# Interface mutations in a minibinder against a Treponema nucleotide pyrophosphohydrolase

The binder covers a patch of helices and loops on a nucleotide pyrophosphohydrolase from Treponema, where aromatic and aliphatic side chains lie among several acidic ones.

Target sequence: MKINELLQNLQLNWQEELQKDEWFFAKERDKINSSFTVEESFNAIMKVVFFIQSEANAYLCTELVDILYLLIRKSDTTEIPKDFVTNLQVLKKRLAKDMYSLNILKEIESYYRI

Starting binder, 65 residues: QNFEAFTDRELVRLYYAKAHIFHSSEDGEERAEAERVMEELRAFWRDSENEFLIPFFEAADELLA

Here is the predicted structure of the unmutated complex.
């Protein structure tokens, strides 16, 4: 599945890639924009939510929140994935020290009207 | 360094990336370059008086240290 391969590649390689290219994550987001369909983006949302919950590195988590919001917007719907609202509270607790990510979560709430 | 060509969000992400490298790299030249870019970004903000981004830079330093 495209999102699983993307997340596995990030988990294994992101630090080395970032050291080579400060725009690595911007380029990864561009790849998502160019290659994911609306349906693939919607189906990826909860996979990214769960991935963030298991990720220990604070910087990678903040980048994954950017990817999460990108997928939500690319899904071209305000339909909320099953279990997203419940898991949003878990995300807020994990990201409590990450002001950037918490602001993105506020934008997601606004987008979904919750 | 043409920071004027970037959105505020892109500049925050650049600062986060450089802050991560500054605190985690084992290469002194990489850390020095990251610190220089961070200082340039802070100077750019001070000159522009963009108050929206300064709290994010401070939060990045606290999060990623």
């Amino acid at each position: 599945m495209k999102i699983n391969e993307l997340l596995q590649n990030l988990q294994l390689n992101w630090q080395e890639e970032l050291q080579k290219d400060e725009w690595f994550f911007a380029k990864e987001r561009d790849k998502i924009n160019s290659s994911f369909t609306v349906e693939e983006s919607f189906n990826a949302i909860m996979k990214v939510v769960f991935f963030i919950q298991s990720e220990a590195n604070a910087y990678l988590c903040t980048e994954l929140v950017d990817i999460l919001y990108l997928l939500i917007r690319k899904s071209d719907t305000t339909e909320i994935p099953k279990d997203f609202v419940t898991n949003l509270q878990v995300l807020k607790k994990r990201l409590a020290k990450d002001m950037y990510s918490l602001n993105i979560l506020k934008e997601i709430e606004s987008y979904y009207r919750i | 360094q043409n920071f004027e060509a970037f959105t505020d969000r892109e500049l925050v992400r650049l600062y986060y990336a450089k802050a991560h490298i500054f605190h985690s790299s084992e290469d002194g030249e990489e850390r020095a370059e990251a610190e220089r870019v961070m200082e340039e970004l802070r100077a750019f903000w001070r000159d522009s008086e963009n108050e929206f981004l300064i709290p994010f830079f401070e939060a990045a330093d606290e999060l990623l240290a």

Binder helix 1 runs across target W14, L18, E22, W23, Y59, T62, E63, D66 and Y100. Helix 3 meets target A58, Y59 and the stretch from K97 to N103. All structures and binding outcomes described here come from computational prediction, and none is measured. Each variant is compared with the parent, the best design up to that point, and all mutations are in the binder.

## L63A

L63A leaves the modelled interface about the same. In the parent, this helix 3 leucine rests against target A58, K97 and D98. Alanine reaches only D98, while binder Y16 gains a hydrogen bond to that same aspartate. The bulk of the leucine appears dispensable, but the parent is retained.

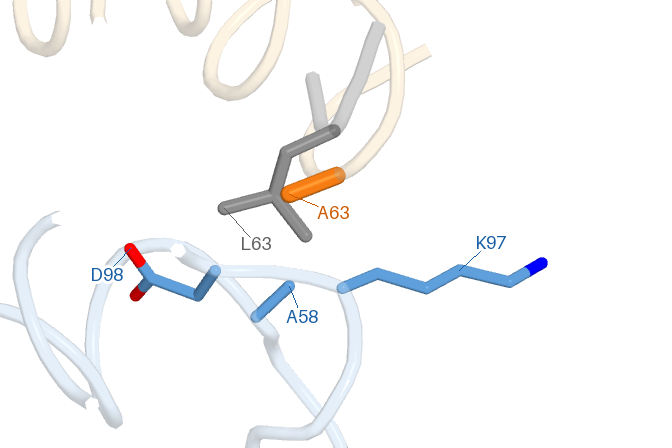
L63A beside target A58, K97 and D98, with the old side chain in gray, the new one in orange and target residues in blue. Here and below, any dashes link polar atoms that lie close in one sampled model; some don't hold up in repeat predictions, and the text doesn't count them.

## A17G/K18A

With A17G/K18A, the modelled interface deteriorates. On helix 1 of the parent, A17 touches target L18, and K18 lies against target E22 and forms a salt bridge with it. The variant cannot be placed reliably on the target. Glycine may loosen the helix and alanine cannot pair with an acid, but the two effects are not separated.

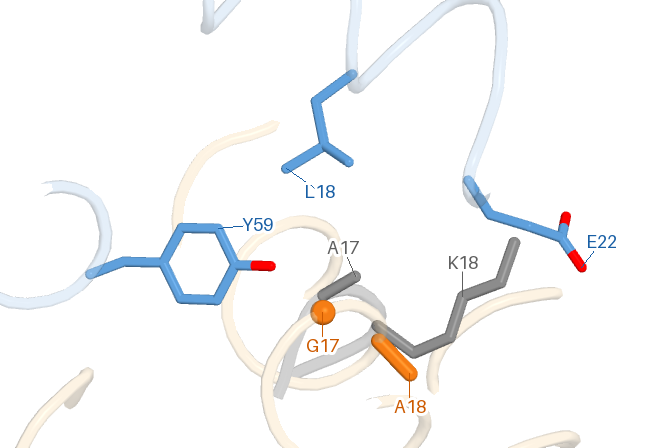
A17G/K18A with target L18, E22 and Y59.

## K18T/L64F

The modelled interface deteriorates under K18T/L64F, and the binding arrangement becomes uncertain. Threonine lacks the charge and reach that binder K18 offers target E22. On helix 3, a rigid ring replaces the leucine that fits against target A58 and Y59. Either mutation, or both, could be responsible.

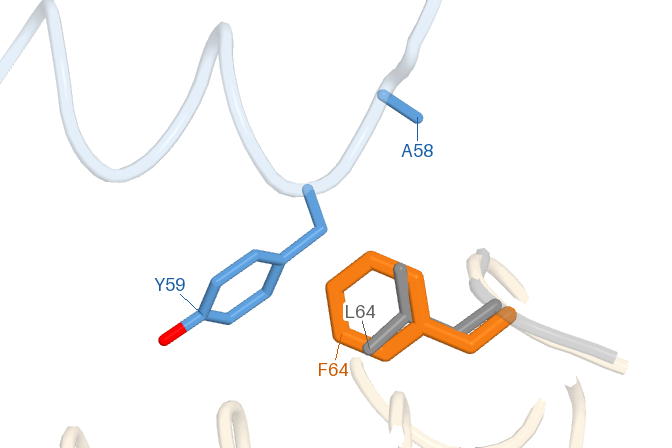
L64F with target A58 and Y59.

## L64I

L64I causes the modelled interface to deteriorate. Isoleucine is as hydrophobic as leucine but branches closer to the backbone, which suggests that the contact with target A58 and Y59 depends on shape. This remains an inference, since the prediction gives no dependable position for the variant.

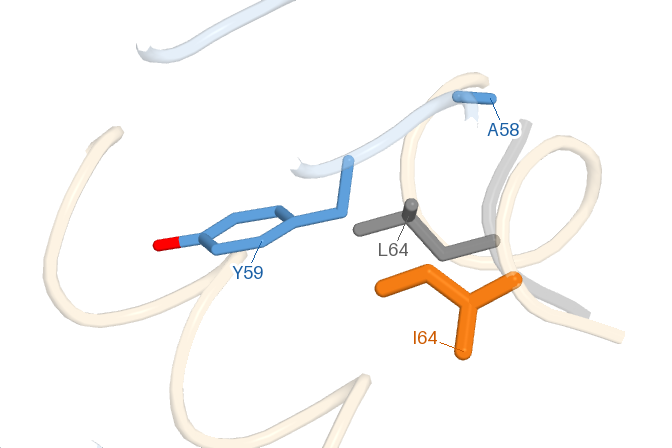
L64I next to target A58 and Y59.

## R13P

With R13P, the modelled interface deteriorates sharply. The parent's helix 1 arginine forms salt bridges with target E63 and D66, hydrogen bonds to T62, and lies against T62 and Y100. Proline offers neither the charge nor the reach, and it lacks the backbone amide hydrogen that a helix uses. Both defects probably contribute, and no clear binding mode emerges.

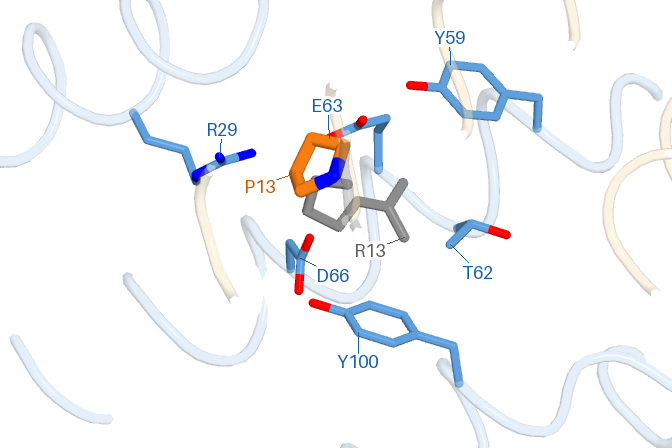
R13P among target residues including T62, E63, D66 and Y100.

## H20I/L63S

Under H20I/L63S the modelled interface deteriorates, leaving the binder's placement in doubt. In the parent, the H20 ring on helix 1 meets target W14 and Y59, while L63 covers target A58, K97 and D98. The tolerance of alanine at binder position 63 points toward loss of the histidine ring as the cause. Serine is more polar than alanine, however, and neither mutation is tested alone.

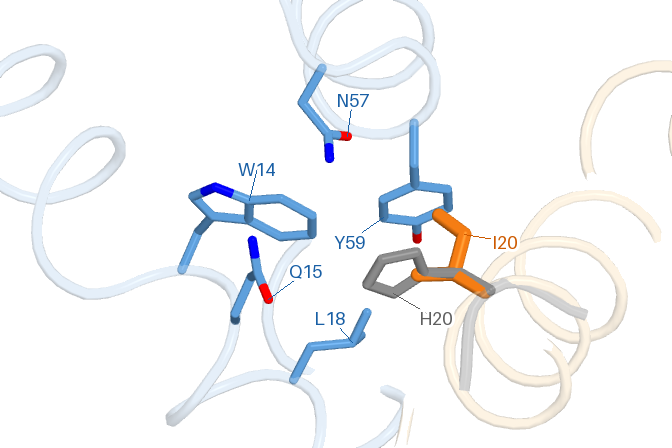
H20I, laid onto the parent's pose, near target W14, L18 and Y59.

## E10L

The modelled interface is essentially unchanged by E10L. Glutamate and leucine alike only graze target W23 from this helix 1 position, so the added hydrophobic surface seems to find little to cover. Binder Y16 gains a hydrogen bond to target D98, but binder F6 loses contact with target W23, and binder R13 loses its hydrogen bond to target T62. The mutation is not kept.

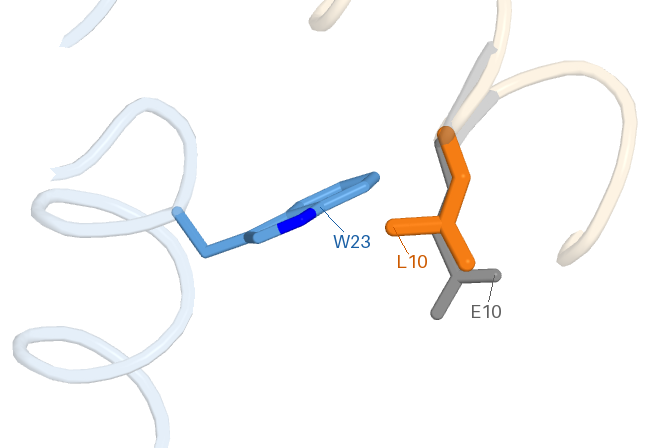
E10L beside target W23.

## R9E

R9E makes the modelled interface deteriorate. From helix 1, the parent's arginine forms a salt bridge with target D66 and a hydrogen bond to target Y100. The variant's own contacts cannot be trusted, but glutamate would bring a negative charge toward an already acidic patch, so repulsion is a likely explanation.

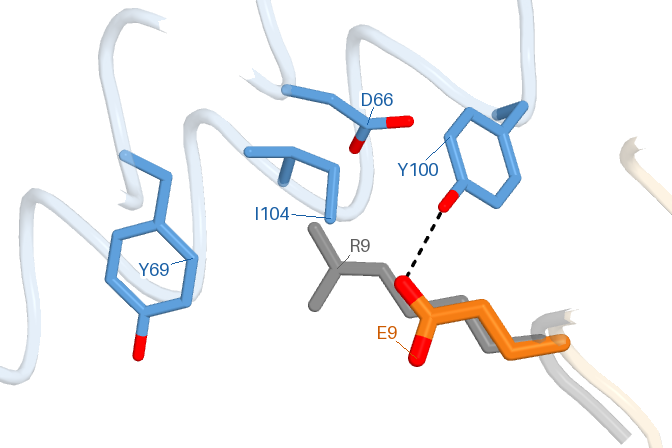
R9E with target D66, Y69, Y100 and I104.

## R13W/L63Y

R13W/L63Y brings a large deterioration of the modelled interface, and the prediction settles on no convincing complex. Tryptophan cannot reproduce the salt bridges from binder R13 to target E63 and D66. Tyrosine puts a larger, partly polar ring where leucine meets target A58, K97 and D98. Loss of the arginine plausibly dominates, in line with R13P, although the tyrosine may share the cost.

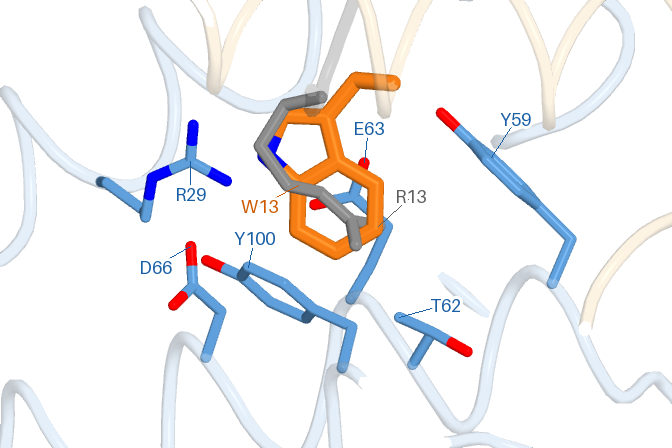
R13W among target residues including T62, E63, D66 and Y100.

## L14I/A59V

When L14I/A59V is introduced, the modelled interface deteriorates. In the parent, L14 on helix 1 sits against target E22 and W23, and A59 on helix 3 touches target M99. Both replacements are β-branched, which tends to disfavor helices and can crowd close contacts. With two mutations and no reliable bound structure, the loss cannot be assigned to either site.

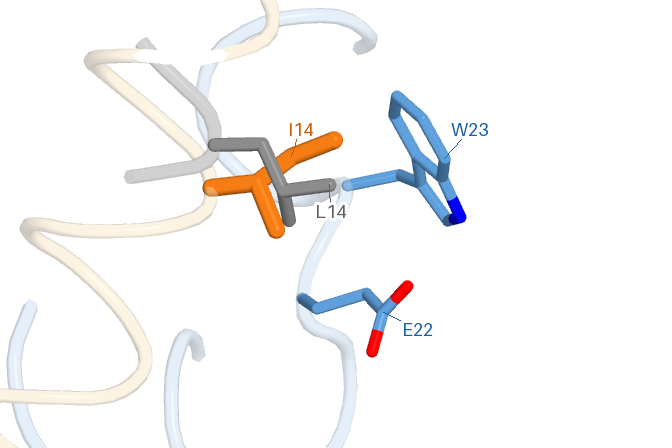
L14I beside target E22 and W23.

## A17P

The modelled interface deteriorates with A17P. The parent's alanine supports helix 1 while presenting a methyl group to target L18. Proline probably distorts this helix, though the variant's position is too uncertain to show it. That reading also fits A17G/K18A, which places another poor helix former here.

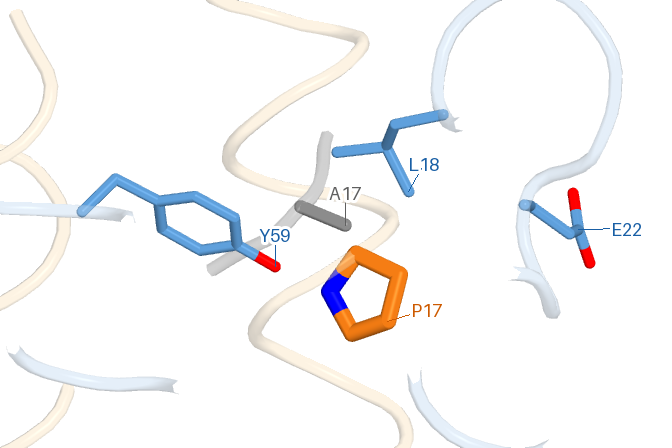
A17P with target L18, E22 and Y59.

## L63F

After L63F, the modelled interface holds roughly steady. Phenylalanine covers target A58, K97 and D98 as leucine does. Binder Y16 gains a hydrogen bond to target D98, and binder E33 is no longer near the like charge of target E22. Against this, packing is lost between binder R13 and target T62, and between binder A59 and target M99. The site accepts both a small and a large nonpolar side chain, and the starting design remains the parent.

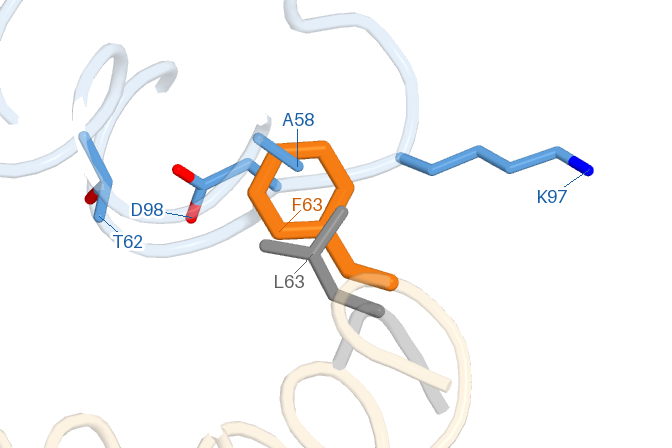
L63F with target A58, T62, K97 and D98.

## A59S

A59S improves the modelled interface. Where alanine on helix 3 simply touches target M99, serine hydrogen bonds to the backbone of target K97 and M99. Binder Y16 also gains packing and a hydrogen bond with target D98, while binder R13 loses its packing against target T62. The hydroxyl appears small enough to fit while satisfying exposed backbone groups where a target loop enters a helix. A59S is carried forward.

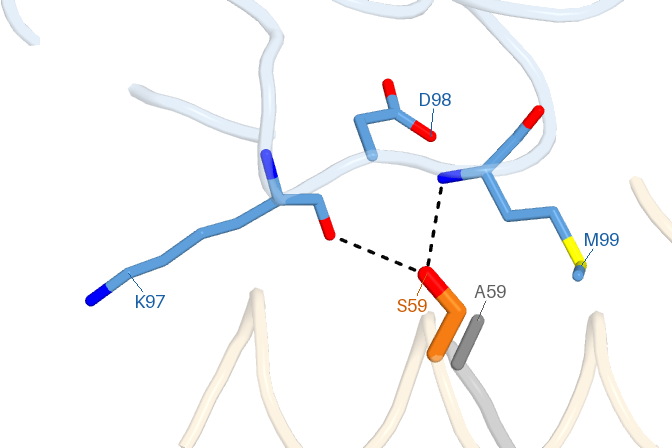
A59S beside target K97, D98 and M99.

## F56I

On the A59S parent, F56I makes the modelled interface deteriorate severely. The phenylalanine on helix 3 spans target M99, Y100 and N103, whereas the isoleucine variant has no well-defined placement. A shorter, branched side chain probably cannot cover the same surface as the flat ring, so hydrophobicity alone seems insufficient.

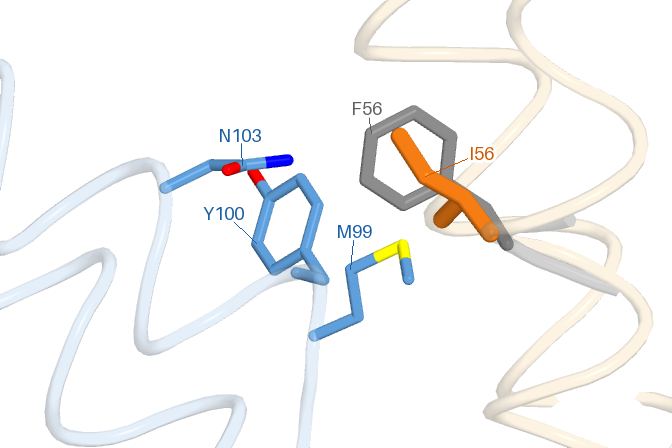
F56I with target M99, Y100 and N103.

## W45A

With W45A, the modelled interface improves greatly. Neither tryptophan nor alanine at this helix 2 position makes a persistent contact with the target. The only changes elsewhere are losses of packing, by binder Y16 against target Y59 and by binder K18 against target E22, so the contacts do not explain the gain. Removing a bulky ring may let the binder's own helices settle better. The parent becomes W45A/A59S.

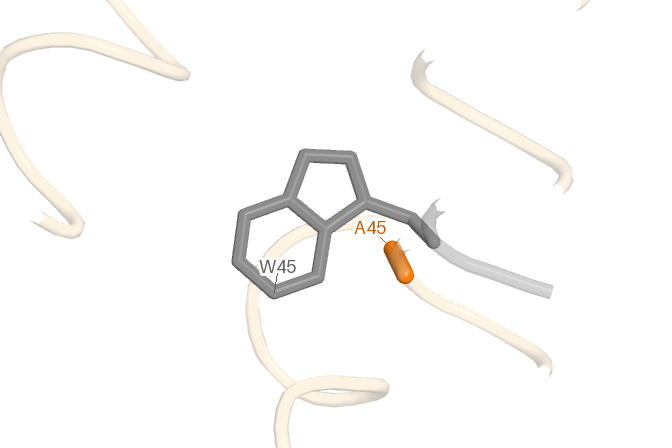
W45A, with no target residue close enough to be drawn.

## Q1M/F6L

The modelled interface improves under Q1M/F6L. Both positions lie in the binder's N-terminal loop. Glutamine has no lasting contact with the target, whereas methionine brushes target E22 and W23, and leucine keeps the contact that phenylalanine makes with W23. Flexible aliphatic side chains may fit around the tryptophan more easily, but neither mutation can be credited alone. Both join the parent.

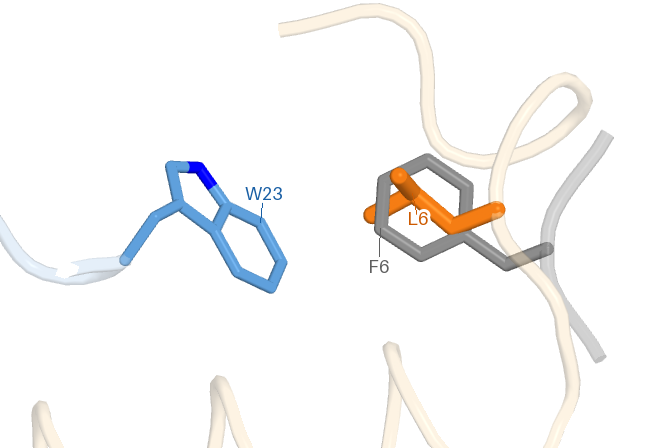
F6L beside target W23.

## V12Y

V12Y produces a steep deterioration in the modelled interface. Tyrosine on helix 1 still contacts target Y100, as valine does, but its neighbors change. Binder R9 loses its packing against target Y100, and binder Y16 loses both its packing and its hydrogen bond with target D98, although binder R13 gains packing against target E63. The larger ring probably crowds the arrangement around Y100, and valine is retained.

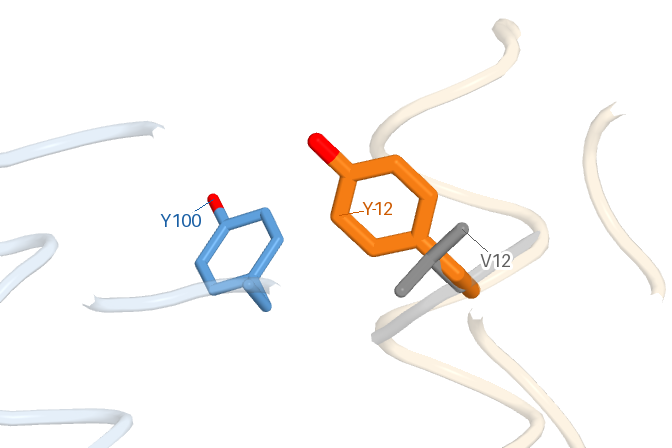
V12Y beside target Y100.

## The combined design, Q1M/F6L/W45A/A59S

The best design overall carries Q1M/F6L/W45A/A59S. Its modelled interface is greatly improved over that of the starting binder and is predicted with confidence.

Final sequence: MNFEALTDRELVRLYYAKAHIFHSSEDGEERAEAERVMEELRAFARDSENEFLIPFFESADELLA

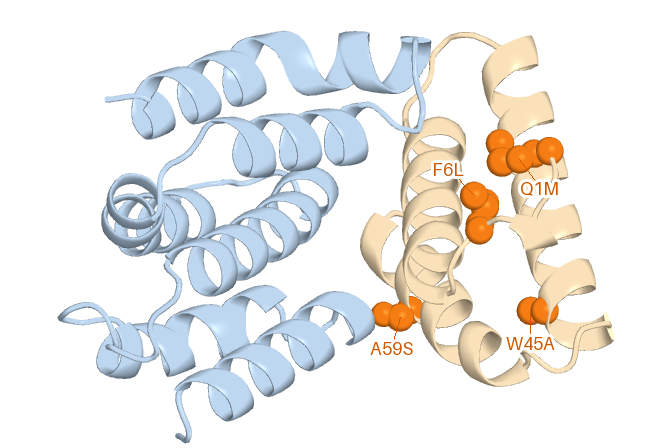
The whole final complex, with the target in pale blue, the binder in pale orange and side chains that differ from the start as orange spheres.

## What the target favors in a binder

On binder helix 1, the predictions favor arginines at positions 9 and 13, facing the acidic patch of target E63 and D66. They also favor a compact valine at position 12 against target Y100 and a helix-supporting alanine at 17. Binder Y16 hydrogen bonds to target D98 but is never varied, and the case for keeping binder L14, K18 and H20 rests on paired mutations only.

On helix 3, the predictions favor an aromatic ring at position 56 over target M99, Y100 and N103, a small hydroxyl at 59 for the backbone of target K97 and M99, and leucine at 64 against target A58 and Y59. Binder position 63 tolerates alanine or phenylalanine, and position 10 on helix 1 tolerates leucine. Elsewhere in the binder, alanine is preferred to tryptophan at 45, and M1 and L6 are favored as a pair.

For predicted binding, the changes to avoid are proline within helix 1, removal or reversal of the positive charges facing the acidic patch, a bulky ring at binder position 12, and isoleucine in place of binder F56 or L64.